Substitutions in a nanobody against a Hirschia chalcone isomerase family protein

A helical arginine, flanked by exposed aliphatic and acidic side chains, marked the site approached by a 121-residue nanobody on a chalcone isomerase family protein from Hirschia. All structures and outcomes here were computed by prediction, and none was measured.

Target sequence, possibly one domain of the protein: MFSSQIIFAISFLLLSPEAAAASEMTLQPVGKVKYSLGPFKLYTATLLAPNGVFSSDDTFDLELTYARNISAKKLANASIIEMARLNQKPESTFEPLRQPLVICFGDVNKGDQITGRKQDKNRAEFYRNGALNCEIDHPNFSENFFSIWLSPEGRYPKKTARLLGLN

Starting nanobody: QVQLQESGGGLVQAGGSLRLSCAASGRISSFSRMGWYRQAPGKERELVATIYDNGITDYADSVRGRFTIARDNAKNTVYLQMNSLNPEDTAVYYCNAYLAPPGFAISDDYWGQGTQVTVSS

Here is the predicted structure of the unmutated complex.
Amino acid sequence: MFSSQIIFAISFLLLSPEAAAASEMTLQPVGKVKYSLGPFKLYTATLLAPNGVFSSDDTFDLELTYARNISAKKLANASIIEMARLNQKPESTFEPLRQPLVICFGDVNKGDQITGRKQDKNRAEFYRNGALNCEIDHPNFSENFFSIWLSPEGRYPKKTARLLGLN
Amino acid sequence: QVQLQESGGGLVQAGGSLRLSCAASGRISSFSRMGWYRQAPGKERELVATIYDNGITDYADSVRGRFTIARDNAKNTVYLQMNSLNPEDTAVYYCNAYLAPPGFAISDDYWGQGTQVTVSS
């Protein structure tokens, strides 16, 4: 008998339907947004989530495909400033994240893809062109970092709504 | 090219006030953050005050309640009002502006040349 419930019981030789379903229910596109500054294309962001539906409690991927060369130092600095702005805290609060962010981004070239994978409230993995590059595990890191794109209080609330699949 | 020009520094008695100005060659409404830093002789440069494009401000603990940062978009200028000055406020004060494209855009810090503030006892 192959039902989702029997998979718990057939432990010898069968994949659990929950494990198989989790494996097959990979992250799916929720929204995709292009960020530009006037005529300058900067990057495209794609949000991916279980079943294509965003929840802040779930794992998700934020995939950034860059349209320009940007140094790791500038990317980290921008992240620190935006996290401080959104959380109404001194930038010194986020300074411990500067060097980890430099390492996790690396210098990006035009066409490079950086993917941030939220694992939980504190922990995220960073992929460079599909390869795992590093992990940051720091109190509230994922919540603070991904809010740059996903908070309605962010700099571009209409783009946030599109990224979240709300428009 | 953005250029920042500080003015308003000088010599002042303890307990006095000064107002620093930072005029920008670009529109200050384009910067996500502007601020003031200071460096006393033999010390590291330290943050004094910041103002964000959403109007949020922040201050170093040593100046909170005495200093006020403000933007004037019409004059394209950021101000630092410094009240109740004491000799420990003696430093070169630098204006800083950060052009923020959000989330990994072109981000450049711009710095002024600095203006001296000297507080005598």

Numbering is sequential along each chain, not by an antibody scheme. All substitutions were in the binder, and each variant was built on and compared with the incumbent, the best design so far.

D53→S, D58→N and P102→I together were predicted to bind much more weakly than the starting design. In CDR2, D53 had formed salt bridges with target R85 and R155, and D58 had rested on target P90. In CDR3, P102 had lain against target Y156. The variant could not be placed reliably, and serine's inability to balance the two arginines was one plausible cause.

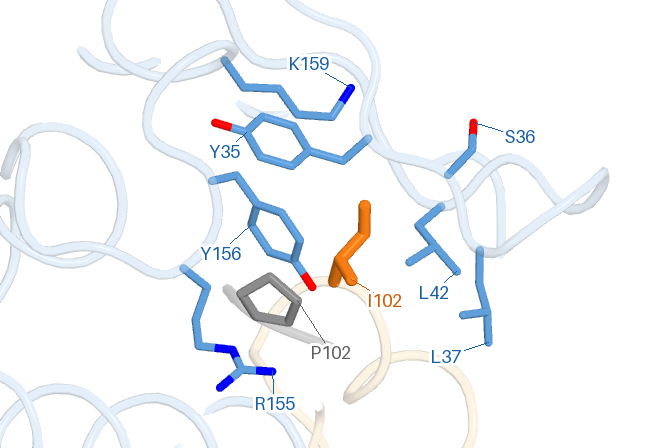
P102→I near target L42 and Y156, with the old side chain gray, the new one orange and target residues blue. Here and below, any dashes link polar atoms that lie close in one sampled model; the text goes by what most predictions agree on, which may be fewer bonds.

With N54→I and F104→Y, predicted binding was weaker. N54 had only grazed target R85, whereas F104 had nestled among target Y43, L75 and W149. No dependable pose emerged, leaving the loss unexplained.

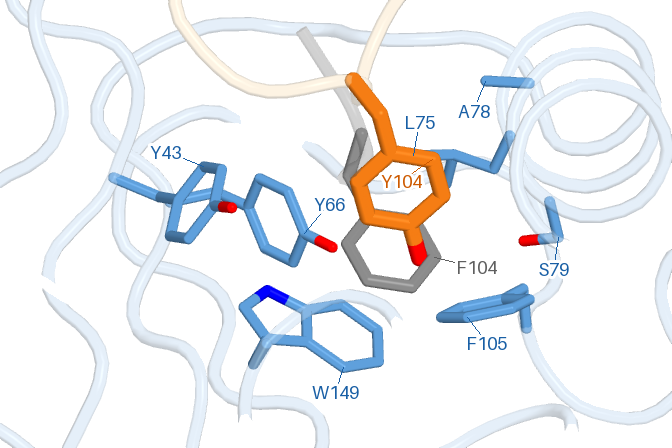
F104→Y near target Y43, L75 and W149, overlaid on the earlier pose.

Y52→V with Y98→F was predicted to bind far more tightly and became the incumbent. In CDR2, valine gave up the tyrosine's hydrogen bond to target E91 but packed against target I81 as well as R85. In CDR3, F98 kept the ring contacts with target A78 and I81 and added N77. New hydrogen bonds linked binder R33 to target N77, and binder T50 and D58 to target E91. Less polar side chains around I81 may have let the surfaces settle together.

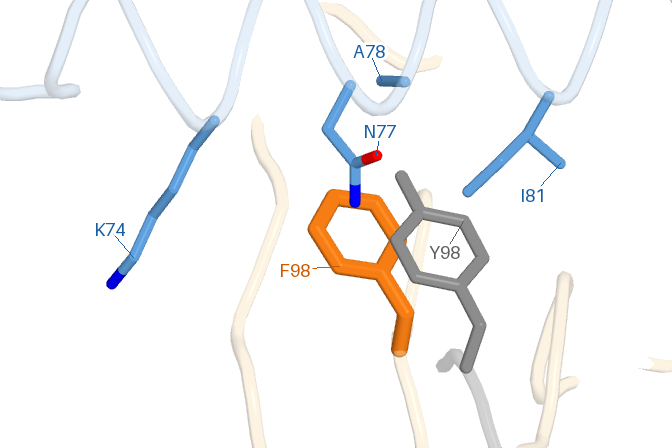
Y98→F beside target N77, A78 and I81.

T50→D, D53→P and D58→S gave much weaker predicted binding. T50 had hydrogen-bonded to target E91, D58 to target E91 and S92, and D53 had paired with both arginines. The variant's pose was uncertain, but an acid next to E91 and the loss of one beside the arginines were probably both unfavorable.

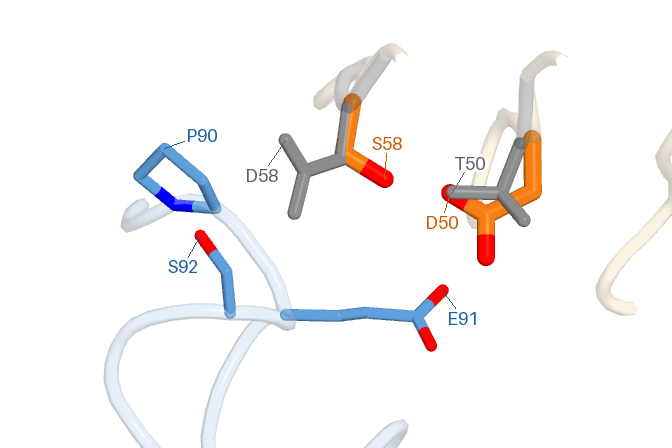
D58→S and T50→D near target P90, E91 and S92, overlaid on the earlier pose.

The combination of P102→I, F104→I and D108→N was also predicted to bind much more weakly. Both isoleucines touched more of the target, I102 adding S36 and L42, and I104 adding residues such as L75 and I148. However, D108's salt bridge to target K74 vanished, as did the R33 and T50 hydrogen bonds and V52's contact with target I81. Extra packing in CDR3 apparently did not offset these losses.

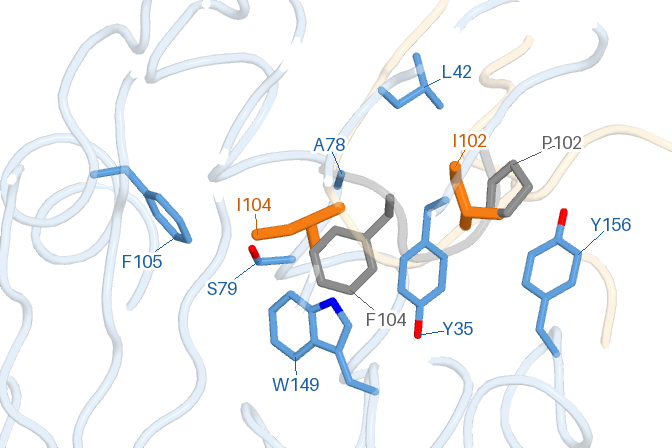
F104→I and P102→I among target Y35, L42, W149 and Y156.

Predicted binding fell sharply with I56→Y, F98→N and G103→P. Y56 extended its contacts to target P90, and P103 met target Y35, I148, W149 and Y156, where glycine had made little contact. Yet N98 retained only target I81, and the same R33, T50 and V52 contacts disappeared. A small amide was probably a poor replacement for a ring on the helix face.

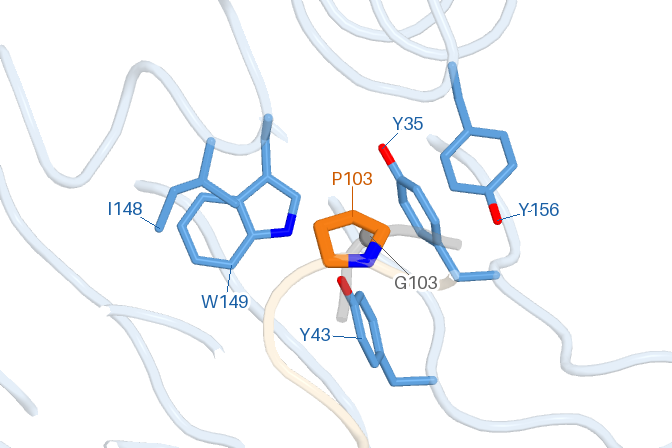
G103→P among target Y35, Y43, W149 and Y156.

A variant bearing F98→A, G103→A and S107→L was expected to bind far more weakly. Alanine removed the ring covering target N77, A78 and I81, and leucine replaced a serine that had hydrogen-bonded to the backbone of target K74. Either could have mattered, but no trustworthy arrangement was found.

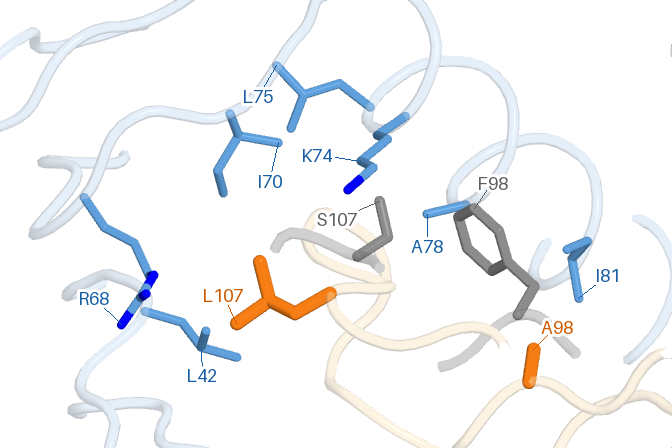
S107→L and F98→A near target K74, A78 and I81.

For D53→E with D108→T, the prediction was much weaker binding. The longer E53 kept the salt bridge to target R155 but merely packed against R85, while T108 scarcely reached target K74. Two salt bridges were thus lost, along with binder R33's hydrogen bond to target N77. Charge alone seemed insufficient at position 53 without the appropriate length.

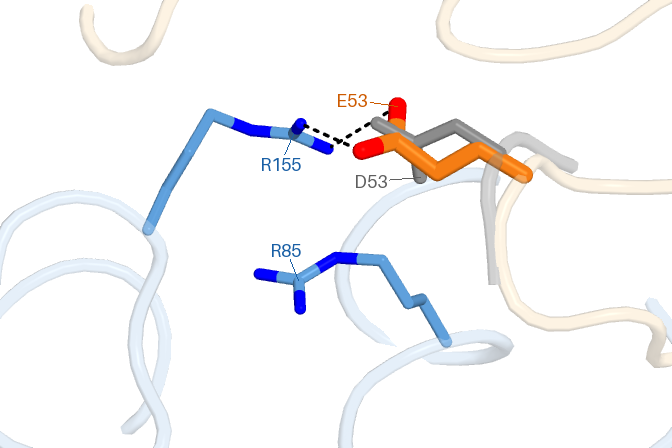
D53→E beside target R85 and R155.

N54→T and S107→N were together predicted to weaken binding greatly. The original side chains had hydrogen-bonded to the target backbone at R85 and K74, respectively. Such bonds depend on exact reach, which other polar residues may not reproduce, although the variant's placement was too uncertain to show this.

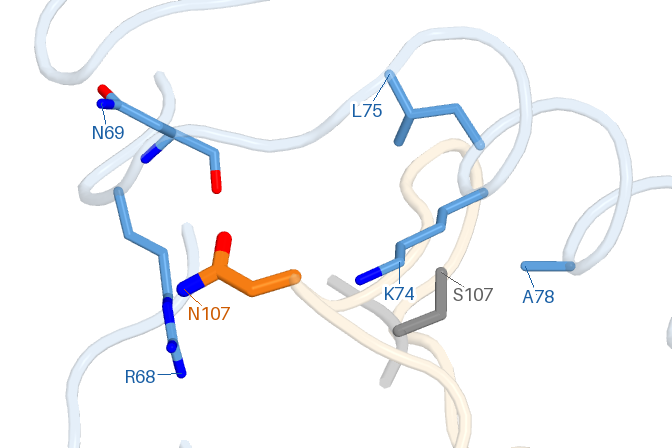
S107→N near target N69, K74 and L75, overlaid on the earlier pose.

Restoring tyrosine by V52→Y, alongside A105→P, led to far weaker predicted binding. Y52 regained its hydrogen bond to target E91 but lost I81, and the three hydrogen bonds that had arrived with V52 and F98 disappeared. P105, like alanine, made only glancing contacts. This pattern suggested that valine mattered at position 52, though an effect of proline on the loop could not be excluded.

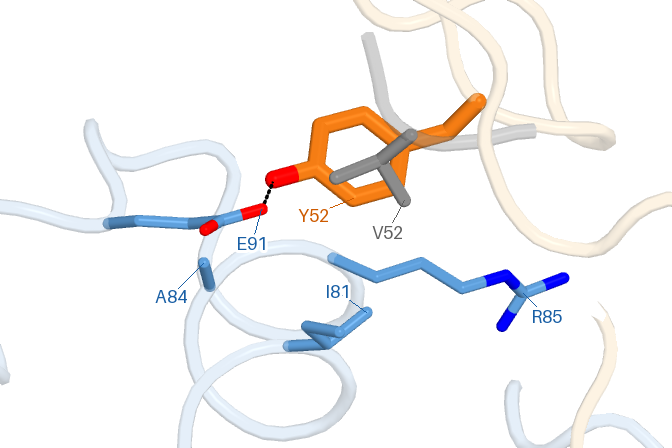
V52→Y near target I81, R85 and E91.

S32→G, F104→Y and D108→N yielded a variant predicted to bind more tightly, and it replaced the incumbent. In CDR1, G32 remained marginal to the interface. Position 104 moved from target S79 and W149 onto K74, L75 and A78, with a backbone hydrogen bond to K74, and N108 held K74 by a hydrogen bond instead of a salt bridge. Binder P101 left target L42 for E82, R155 and Y156. Both CDR3 substitutions had appeared in unsuccessful variants, so the gain may have depended on a reseating of the loop in this particular combination.

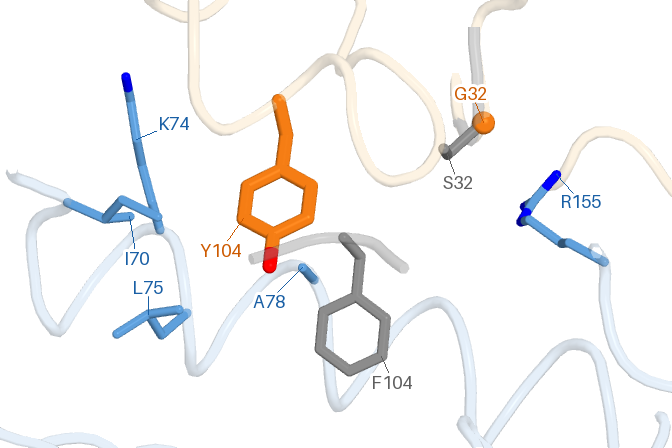
F104→Y and S32→G near target K74, L75, A78 and R155, with the old binder overlaid on the new pose.

N54→Y with P102→H was predicted to bind much more weakly than this incumbent. N54 had bonded to the backbone of target R85, and P102 now lay on target L37 and L42. No reliable pose was obtained, but tyrosine could hardly mimic the short amide, and histidine was a polar partner for two leucines.

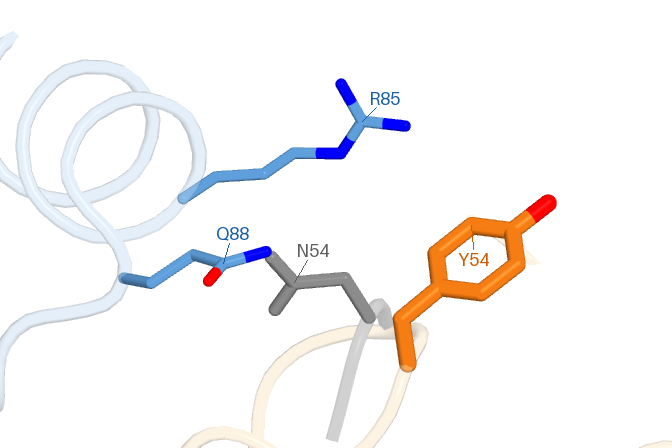
N54→Y near target R85 and Q88, overlaid on the earlier pose.

A large drop in predicted binding accompanied F98→N, A105→G and I106→T. Besides the ring at position 98, these removed nonpolar surface from A105, which had touched target L42 and I70, and from I106, which had covered target L37, F40 and L42. The pose was unresolved, and reduced hydrophobic burial was a likely contributor.

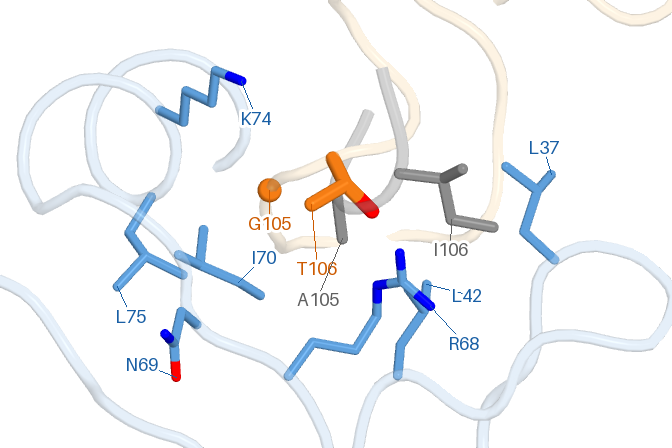
I106→T and A105→G near target L37, L42 and I70.

R33→I, T57→I and P101→I likewise gave far weaker predicted binding. R33 in CDR1 had bonded to target N77 and paired with E91, despite the nearby positive charge of target R98. P101 had contacted target E82, R155 and Y156, whereas T57 was peripheral. With no credible pose, the lost salt bridge and lost proline rigidity remained only candidate explanations.

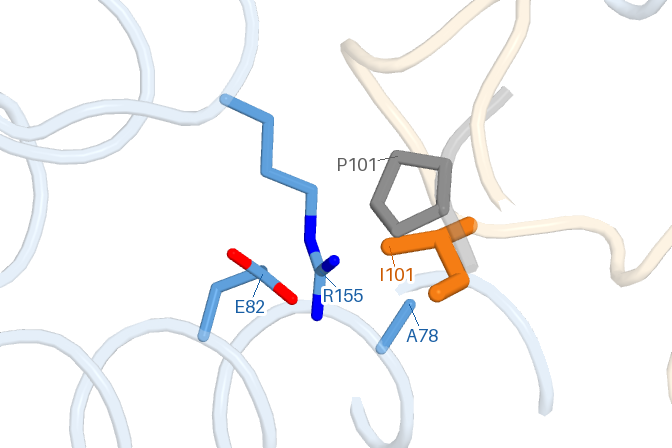
P101→I near target A78, E82 and R155.

The set D53→R, F98→L and Y104→G was expected to bind much more weakly. It put a positive charge at the position facing target R85 and R155 and removed both rings from around target A78. Repulsion and poorer packing were plausible, though the complex could not be modelled with confidence.

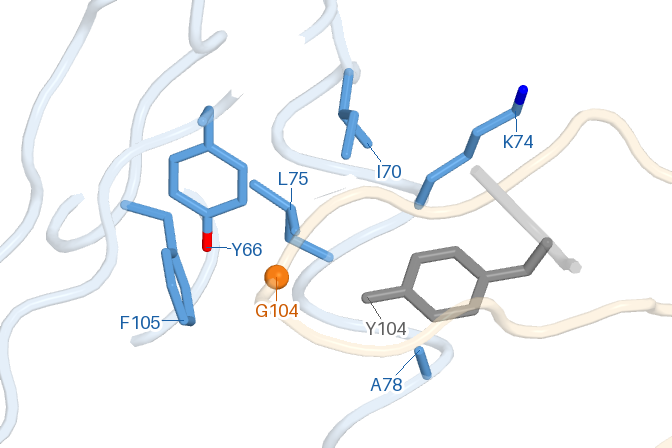
Y104→G near target K74, L75 and A78, overlaid on the earlier pose.

With P101→L, Y104→R and I106→R, binding was predicted to be far weaker. Leucine replaced the proline beside target R155, one arginine replaced the ring next to target K74, and another replaced the isoleucine on target L37, F40 and L42. No settled pose resulted, and positive charges probably suited neither the lysine nor the nonpolar patch.

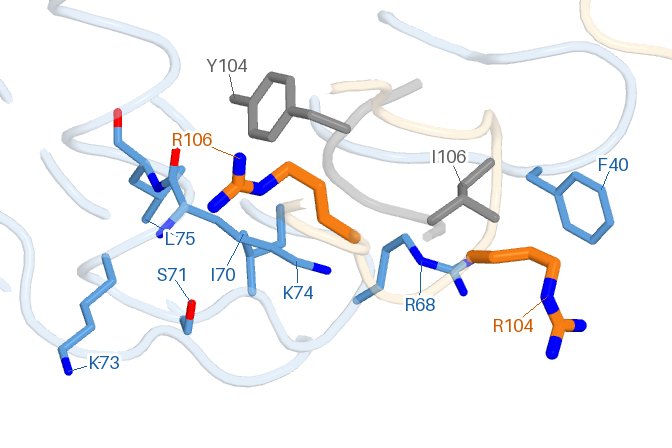
Y104→R and I106→R near target F40, K74 and L75, overlaid on the earlier pose.

The best design carried S32→G, Y52→V, Y98→F, F104→Y and D108→N. It had a confidently modelled interface and was predicted to bind far more tightly than the starting nanobody.

Final sequence: QVQLQESGGGLVQAGGSLRLSCAASGRISSFGRMGWYRQAPGKERELVATIVDNGITDYADSVRGRFTIARDNAKNTVYLQMNSLNPEDTAVYYCNAFLAPPGYAISNDYWGQGTQVTVSS

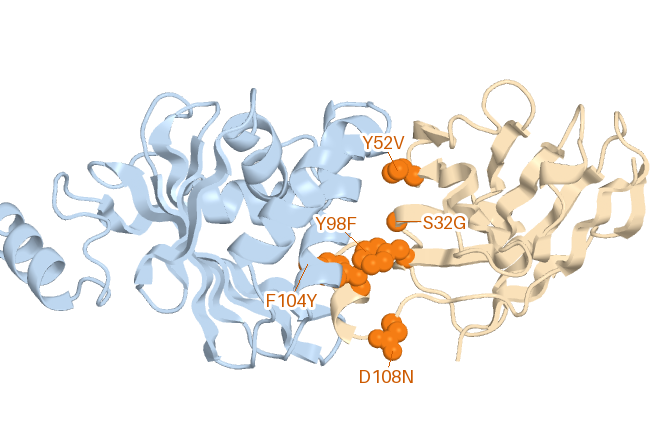
The final complex, with the target pale blue, the binder pale orange and side chains differing from the start as orange spheres.

Although no substitution was tested alone, the predictions favored a compact nonpolar residue at binder position 52 and phenylalanine at 98 around target I81, with tyrosine at 104 against target L75 and A78 in the final loop arrangement. Binder P102, A105 and I106 supplied nonpolar cover for the target's L37, F40, L42 and I70 patch, with P101 beside target Y156. The favored polar partners were binder R33 for target E91 and N77, a short acid at 53 for target R85 and R155, N54 for the backbone of target R85, D58 for target S92, and S107 and N108 for target K74. The predictions disfavored variants that removed the ring at 98, altered the acid at 53, put polar or charged groups on the nonpolar patch, or gained CDR3 contacts while losing those around target I81.